User: One helical glutamate on my target meets three CDR3 side chains of my nanobody at once. The target is a luciferase domain-containing protein from the Terrabacteria group.

Target: MNDTLLEHIEREVLGWQGVTTGDTGRGGLQFSYGRVELGHLHGSSFADLPFPKKVRDELIGQGLASVHPPLPDSGWVRRKMDGPEDAQAVIELFRMNYDRAKARAERRAALEKE

Starting nanobody: QWQLVESGGGLVQAGGSLRLSCTASGFTFSSYSLGWYRQTAGNEREWVAFINTKGITFYADSVKGRFTISRDNAKNTVYLQMNSLKPEDTAVYYCAALRFLRSGTPLIIRIYWGQGTPVTVSS

The predicted pose of the binder on its target:
Amino acid sequence: MNDTLLEHIEREVLGWQGVTTGDTGRGGLQFSYGRVELGHLHGSSFADLPFPKKVRDELIGQGLASVHPPLPDSGWVRRKMDGPEDAQAVIELFRMNYDRAKARAERRAALEKE
Amino acid sequence: QWQLVESGGGLVQAGGSLRLSCTASGFTFSSYSLGWYRQTAGNEREWVAFINTKGITFYADSVKGRFTISRDNAKNTVYLQMNSLKPEDTAVYYCAALRFLRSGTPLIIRIYWGQGTPVTVSS
Repeated sequence: MNDTLLEHIEREVLGWQGVTTGDTGRGGLQFSYGRVELGHLHGSSFADLPFPKKVRDELIGQGLASVHPPLPDSGWVRRKMDGPEDAQAVIELFRMNYDRAKARAERRAALEKE
Repeated sequence: QWQLVESGGGLVQAGGSLRLSCTASGFTFSSYSLGWYRQTAGNEREWVAFINTKGITFYADSVKGRFTISRDNAKNTVYLQMNSLKPEDTAVYYCAALRFLRSGTPLIIRIYWGQGTPVTVSS
């Protein structure tokens, strides 16, 4: 995948309110919402993202992502990034995690005011 | 019933130009990202140019600066203007339309492919 597609993914995801980046310690780029990791990129080759196990199983069953080889029984998925259709898929996968993390944080904030 | 029909392929000398067109029917064109892909015998299909629903364009490095993708939502048509053609650009060119739908969880992907239009660039 060329640098323009990678920059597009990074700009889109980083543009969401409250998203921050960090180094994965393995030369990759991590995206987070607060203390929650949304996922990370391994250069321009692939993305790894954590999901609830049921969601992970559904994503893999539909061919939207593949097994995460380091932790094959976990909620993690892998999506290769070979072209623009993969770039769009990766943005959507990050969005799923972002929406879930934001909703959880808002629920936690509401409970703390009680 | 959806359709994607490519046209504009043919034989051209190196350094020449061609304009490919792909006309769609049977789906809401403006809701889909559009792409041009190409394939040579014995190889996997590779992306060439891509335009999303917001009009943002992307190009493979091998065609950057020579090819231009554009879309006309009123005519349900995506174009590929190919300039400064090289023999290496010889391939069958395919139009594709794709859309991601959030209908509950997980995502649903919808992809339509055209039948392809051959392009031959001779030296």

Model: That is target Glu92, touched by binder Phe100, Arg102 and Leu107. Numbering is sequential along each chain. All structures and outcomes here are computed, so experiments might show something different.

User: Binder Ile111 has no steady target contact. Tighter or looser binding after I111R?

Model: Much tighter, as predicted, so this becomes the reference, the design to beat. Arg111 forms a salt bridge with target Glu85, probably supplying reach and charge that isoleucine lacks.

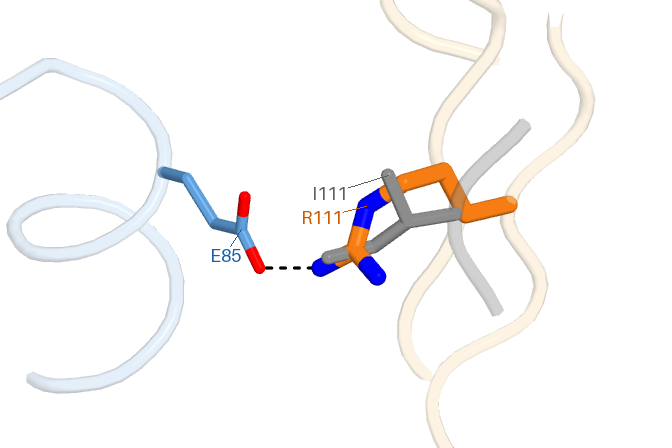
I111R beside target Glu85, with the old side chain gray, the new one orange and target residues blue. Dashes in these pictures mark polar contacts in a single prediction; the text follows the consensus of the predictions, so the two can differ.

User: Phe58 in CDR2 rests against target Asp3, Thr4, Leu5 and His8. Would I regret ordering F58V?

Model: Probably; predicted binding gets far worse. No reliable pose emerges. Valine may be too small to cover the start of this helix.

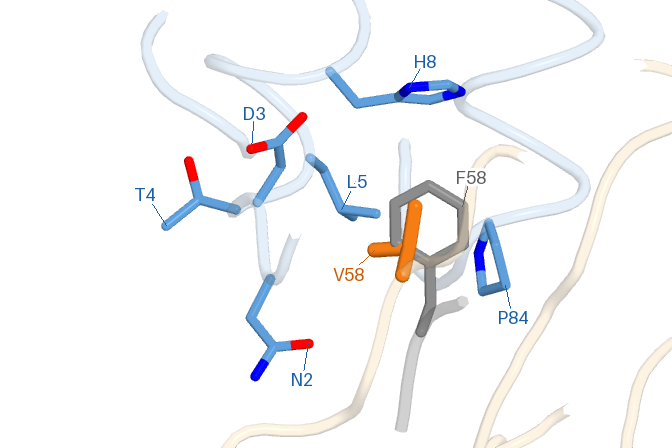
F58V near target Thr4, Leu5 and His8.

User: Binder Lys54 grazes target Glu12, and binder Pro106 lies against target Glu58, Leu59 and Gln62. Would K54R with P106V be preferred over the reference?

Model: Yes, it is predicted to bind better, and both edits carry forward. Arg54 forms a salt bridge with Glu12, while Val106 only brushes target Glu58 and Met96. Binder Thr105 and Leu107 gain target Val55 and Leu93, respectively. The bridge or a resettled CDR3 could be responsible.

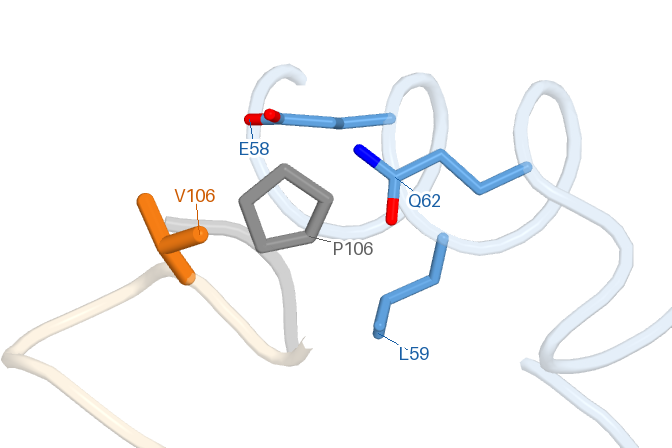
P106V near target Glu58, Leu59 and Gln62.

User: Binder Leu98 touches target Glu85. Does L98Y weaken the interaction?

Model: No, the modelled interaction is essentially unaffected, and the reference keeps leucine. Tyrosine touches the same glutamate, so its ring apparently adds little.

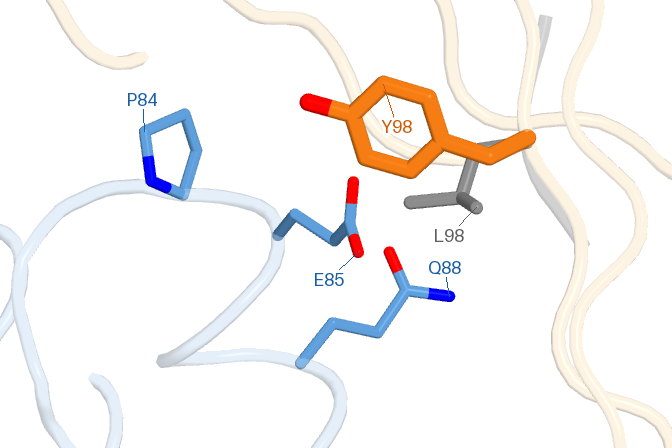
L98Y near target Pro84, Glu85 and Gln88.

User: Binder Phe58 covers target Thr4, Leu5 and His8, and binder Phe100 covers target Gln88, Ala89 and Glu92. Can I order F58I with F100M without losing binding?

Model: No, predicted binding drops sharply. Ile58 keeps only His8. Met100 retains the ring's partners and adds target Glu85, but binder Arg102 loses its Glu92 bridge. Either edit could be at fault.

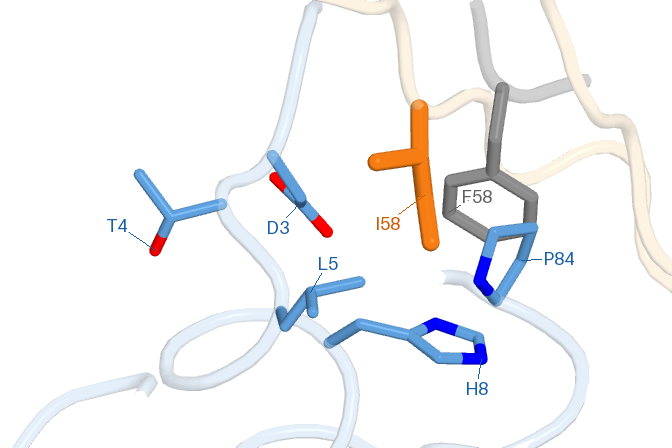
F58I near target Thr4, Leu5 and His8.

User: Binder Leu107 nestles among target Leu64, Glu92, Leu93 and Met96. Does L107P, again with F58I, favour binding or disfavour it?

Model: The pair disfavours it in the predictions. Ile58 loses target Thr4, and Pro107 keeps only Leu64 and Met96. Thinner packing at either site may explain this.

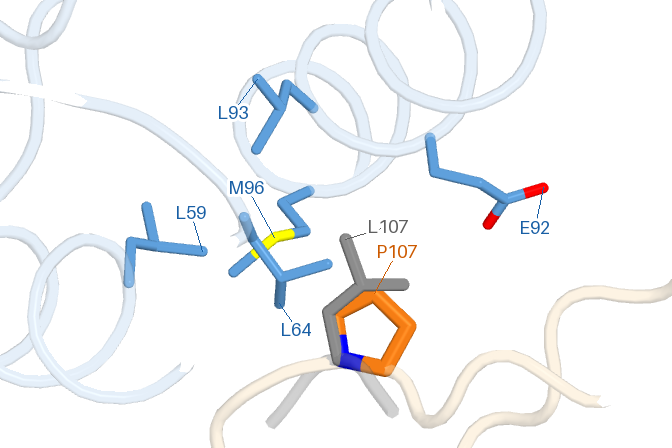
L107P near target Leu64, Glu92, Leu93 and Met96.

User: Binder Asn52 skims target His8, while binder Arg102 bridges target Glu92 and Asp99 and lies along Arg95 and Met96. Tighter or looser after N52D with R102K?

Model: Much looser, as modelled. Lys102 keeps only the Asp99 bridge, and Asp52 sits near target Glu12. Repulsion between those acids and lysine's more limited pairing could both contribute.

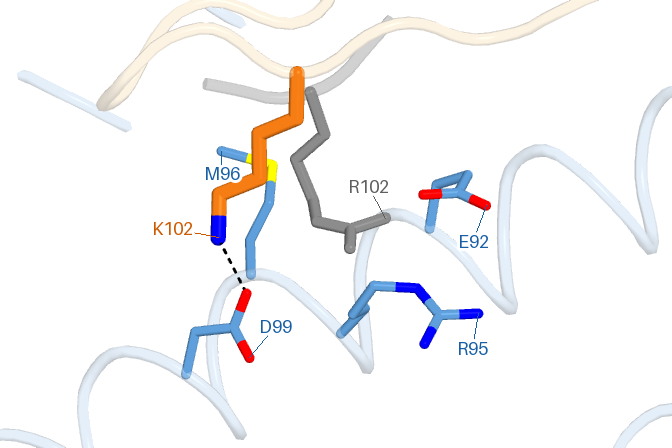
R102K near target Glu92, Arg95, Met96 and Asp99.

User: Binder Phe50 leans on target Pro84, and binder Arg111 pairs with target Glu85. Would I regret ordering F50I with R111Y?

Model: Probably; computed binding is far worse. There is no dependable pose to inspect, and the cost of losing the ring can't be separated from that of losing the charge.

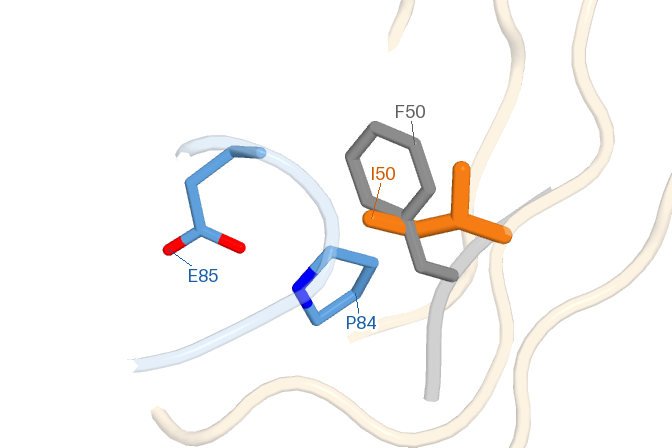
F50I near target Pro84 and Glu85.

User: Would L107H, replacing the leucine beside target Leu64, Leu93 and Met96, be preferred over the reference?

Model: No, the reference is predicted to bind far better. The variant can't be placed with confidence. A polar ring plausibly suits this largely hydrophobic patch poorly.

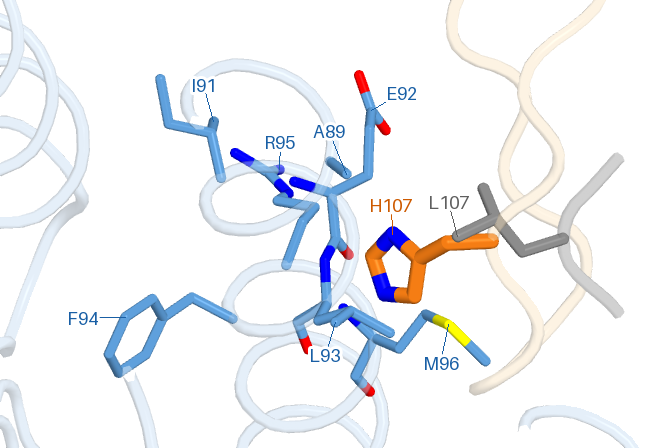
L107H laid onto the reference's pose, near target Glu92, Leu93 and Met96.

User: Does R102G, removing the side chain that bridges target Glu92 and Asp99, weaken the interaction?

Model: Yes, it weakens the predicted interaction. Gly102 makes no lasting contact, and a new hydrogen bond from binder Tyr37 to target Glu85 apparently can't replace the arginine's bridges and packing.

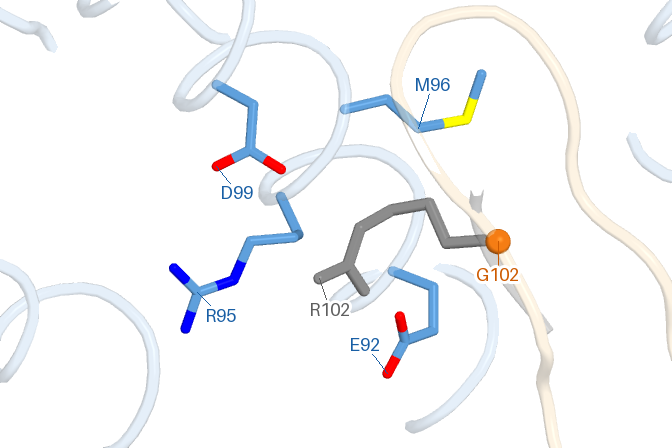
R102G near target Glu92, Arg95, Met96 and Asp99.

User: Binder Phe100 sits over target Gln88, Ala89 and Glu92, and binder Arg111 bridges target Glu85. Can I order F100S with R111Y without worry?

Model: No, binding is expected to fall steeply. Ser100 hydrogen-bonds to Gln88 and Glu92 but leaves Ala89, while Tyr111 touches Glu85 without a salt bridge. The new bonds seem a poor trade, though neither edit is isolated.

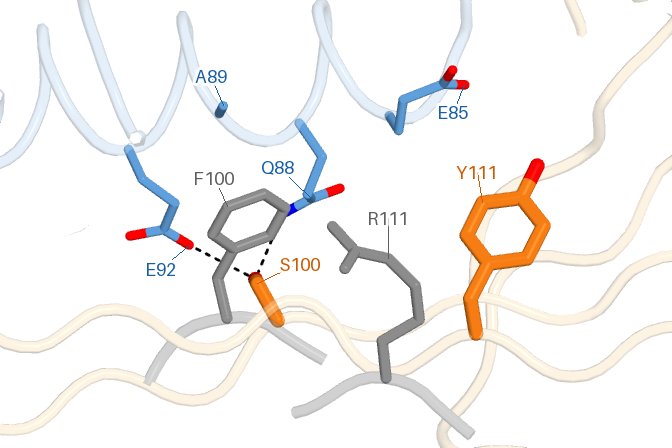
F100S and R111Y near target Glu85, Gln88, Ala89 and Glu92.

User: Binder Ile56 just reaches target His8, and binder Leu107 occupies the hydrophobic patch. Does I56T with L107I favour binding or disfavour it?

Model: Disfavours it, by prediction. Thr56 brushes target Met1 and His8, and Ile107 loses target Leu93. Branching nearer the backbone may fit the patch less well, but I56T could share the blame.

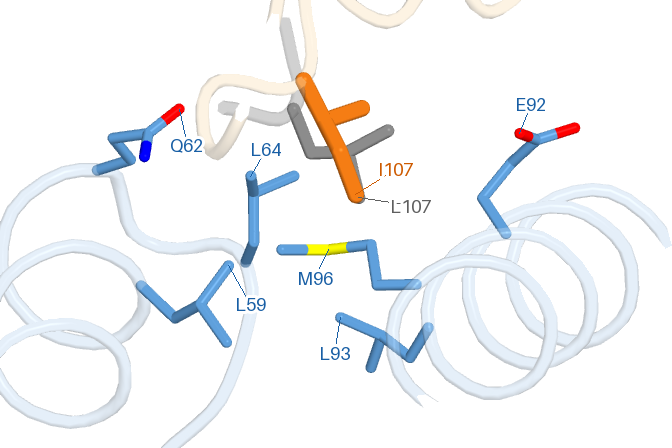
L107I near target Leu64, Glu92, Leu93 and Met96.

User: That leucine also touches acidic target Glu92. Tighter or looser after L107R?

Model: Far looser in the predictions, with no trustworthy pose. As with histidine, the hydrophobic neighbours probably accommodate a polar group badly, even with an acid nearby.

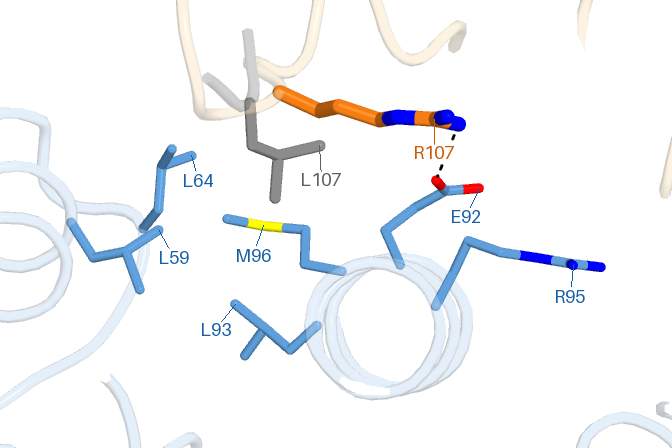
L107R near target Leu64, Glu92, Leu93 and Met96.

User: Binder Phe100 covers the helix around target Ala89, and binder Thr105 touches target Val55. Is F100L with T105G an order I'd regret?

Model: Probably; modelled binding gets much worse. No convincing pose remains, so contacts can't say whether the missing ring or a floppier loop matters more.

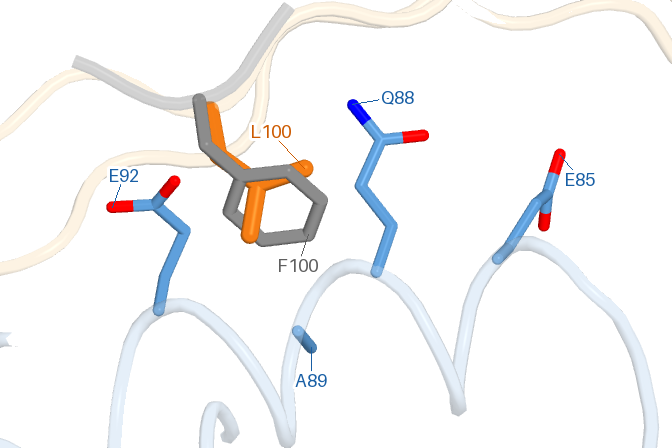
F100L near target Glu85, Gln88, Ala89 and Glu92.

User: Would F100G alone, taking the ring off that helix, be preferred over the reference?

Model: No, the reference's predicted binding is far better. Gly100 only grazes target Gln88 and Glu92, and binder Ile109 loses target Leu64. This suggests the ring's broad face matters, consistent with the paired edits here.

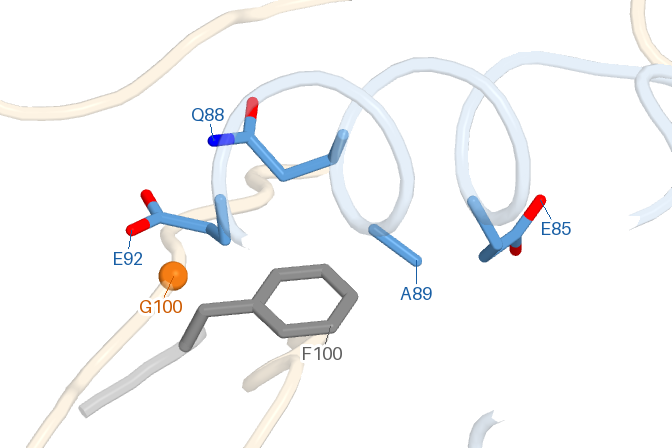
F100G near target Gln88, Ala89 and Glu92.

User: Binder Asn52 makes only glancing contact with target His8. Does N52S weaken the interaction?

Model: Yes, the computed interaction weakens. Ser52 has no steady partner, while binder Tyr37 gains a hydrogen bond to target Glu85. These contacts don't really explain the loss.

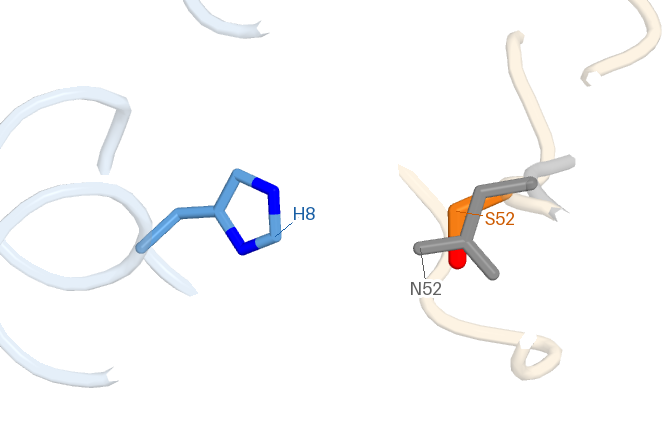
N52S beside target His8.

User: Binder Ile109 rests on target Leu64. Can I order I109L without worrying about binding?

Model: Yes, binding is predicted to improve, and this becomes the reference. Leu109 lies against target Glu85 instead, and binder Trp47 gains target Asn2. Leucine's shape may seat the loop better, though the contacts give no clear reason.

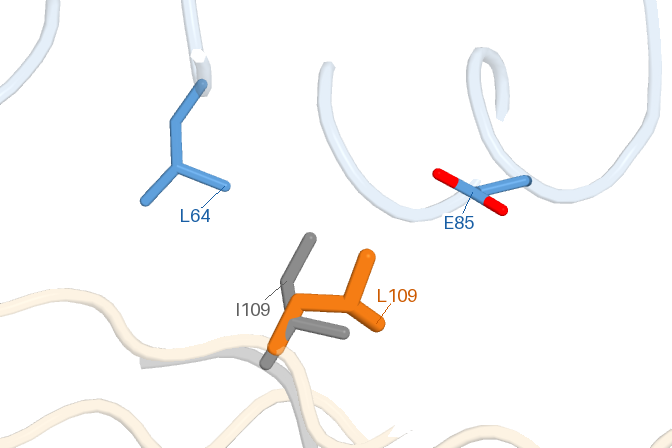
I109L near target Leu64 and Glu85.

User: Which design ranks best overall?

Model: The one carrying K54R, P106V, I109L and I111R, predicted to bind far better than the start, with a confidently modelled interface.

Its sequence: QWQLVESGGGLVQAGGSLRLSCTASGFTFSSYSLGWYRQTAGNEREWVAFINTRGITFYADSVKGRFTISRDNAKNTVYLQMNSLKPEDTAVYYCAALRFLRSGTVLILRRYWGQGTPVTVSS

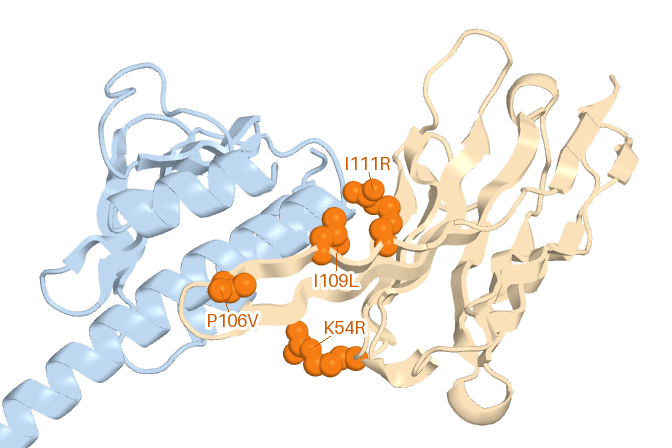
The final complex, target pale blue and binder pale orange, with side chains that differ from the start as orange spheres.

User: What does this target want from a binder?

Model: The predictions favour arginines facing its acids: binder Arg111 at target Glu85, binder Arg102 at target Glu92 and Asp99, and possibly binder Arg54 at target Glu12, which is never tested alone.

They also favour well-fitted hydrophobic side chains. Binder Phe58 covers target Thr4, Leu5 and His8, binder Phe100 spans the helix around target Ala89, and binder Leu107 fills the patch of target Leu59, Leu64, Leu93 and Met96. Elsewhere in the binder, leucine outranks isoleucine at 109, asparagine is worth keeping at 52, and 98 accepts leucine or tyrosine.

They argue against shrinking Phe58 or Phe100, putting polar or charged groups at 107, and giving up Arg102 or Arg111.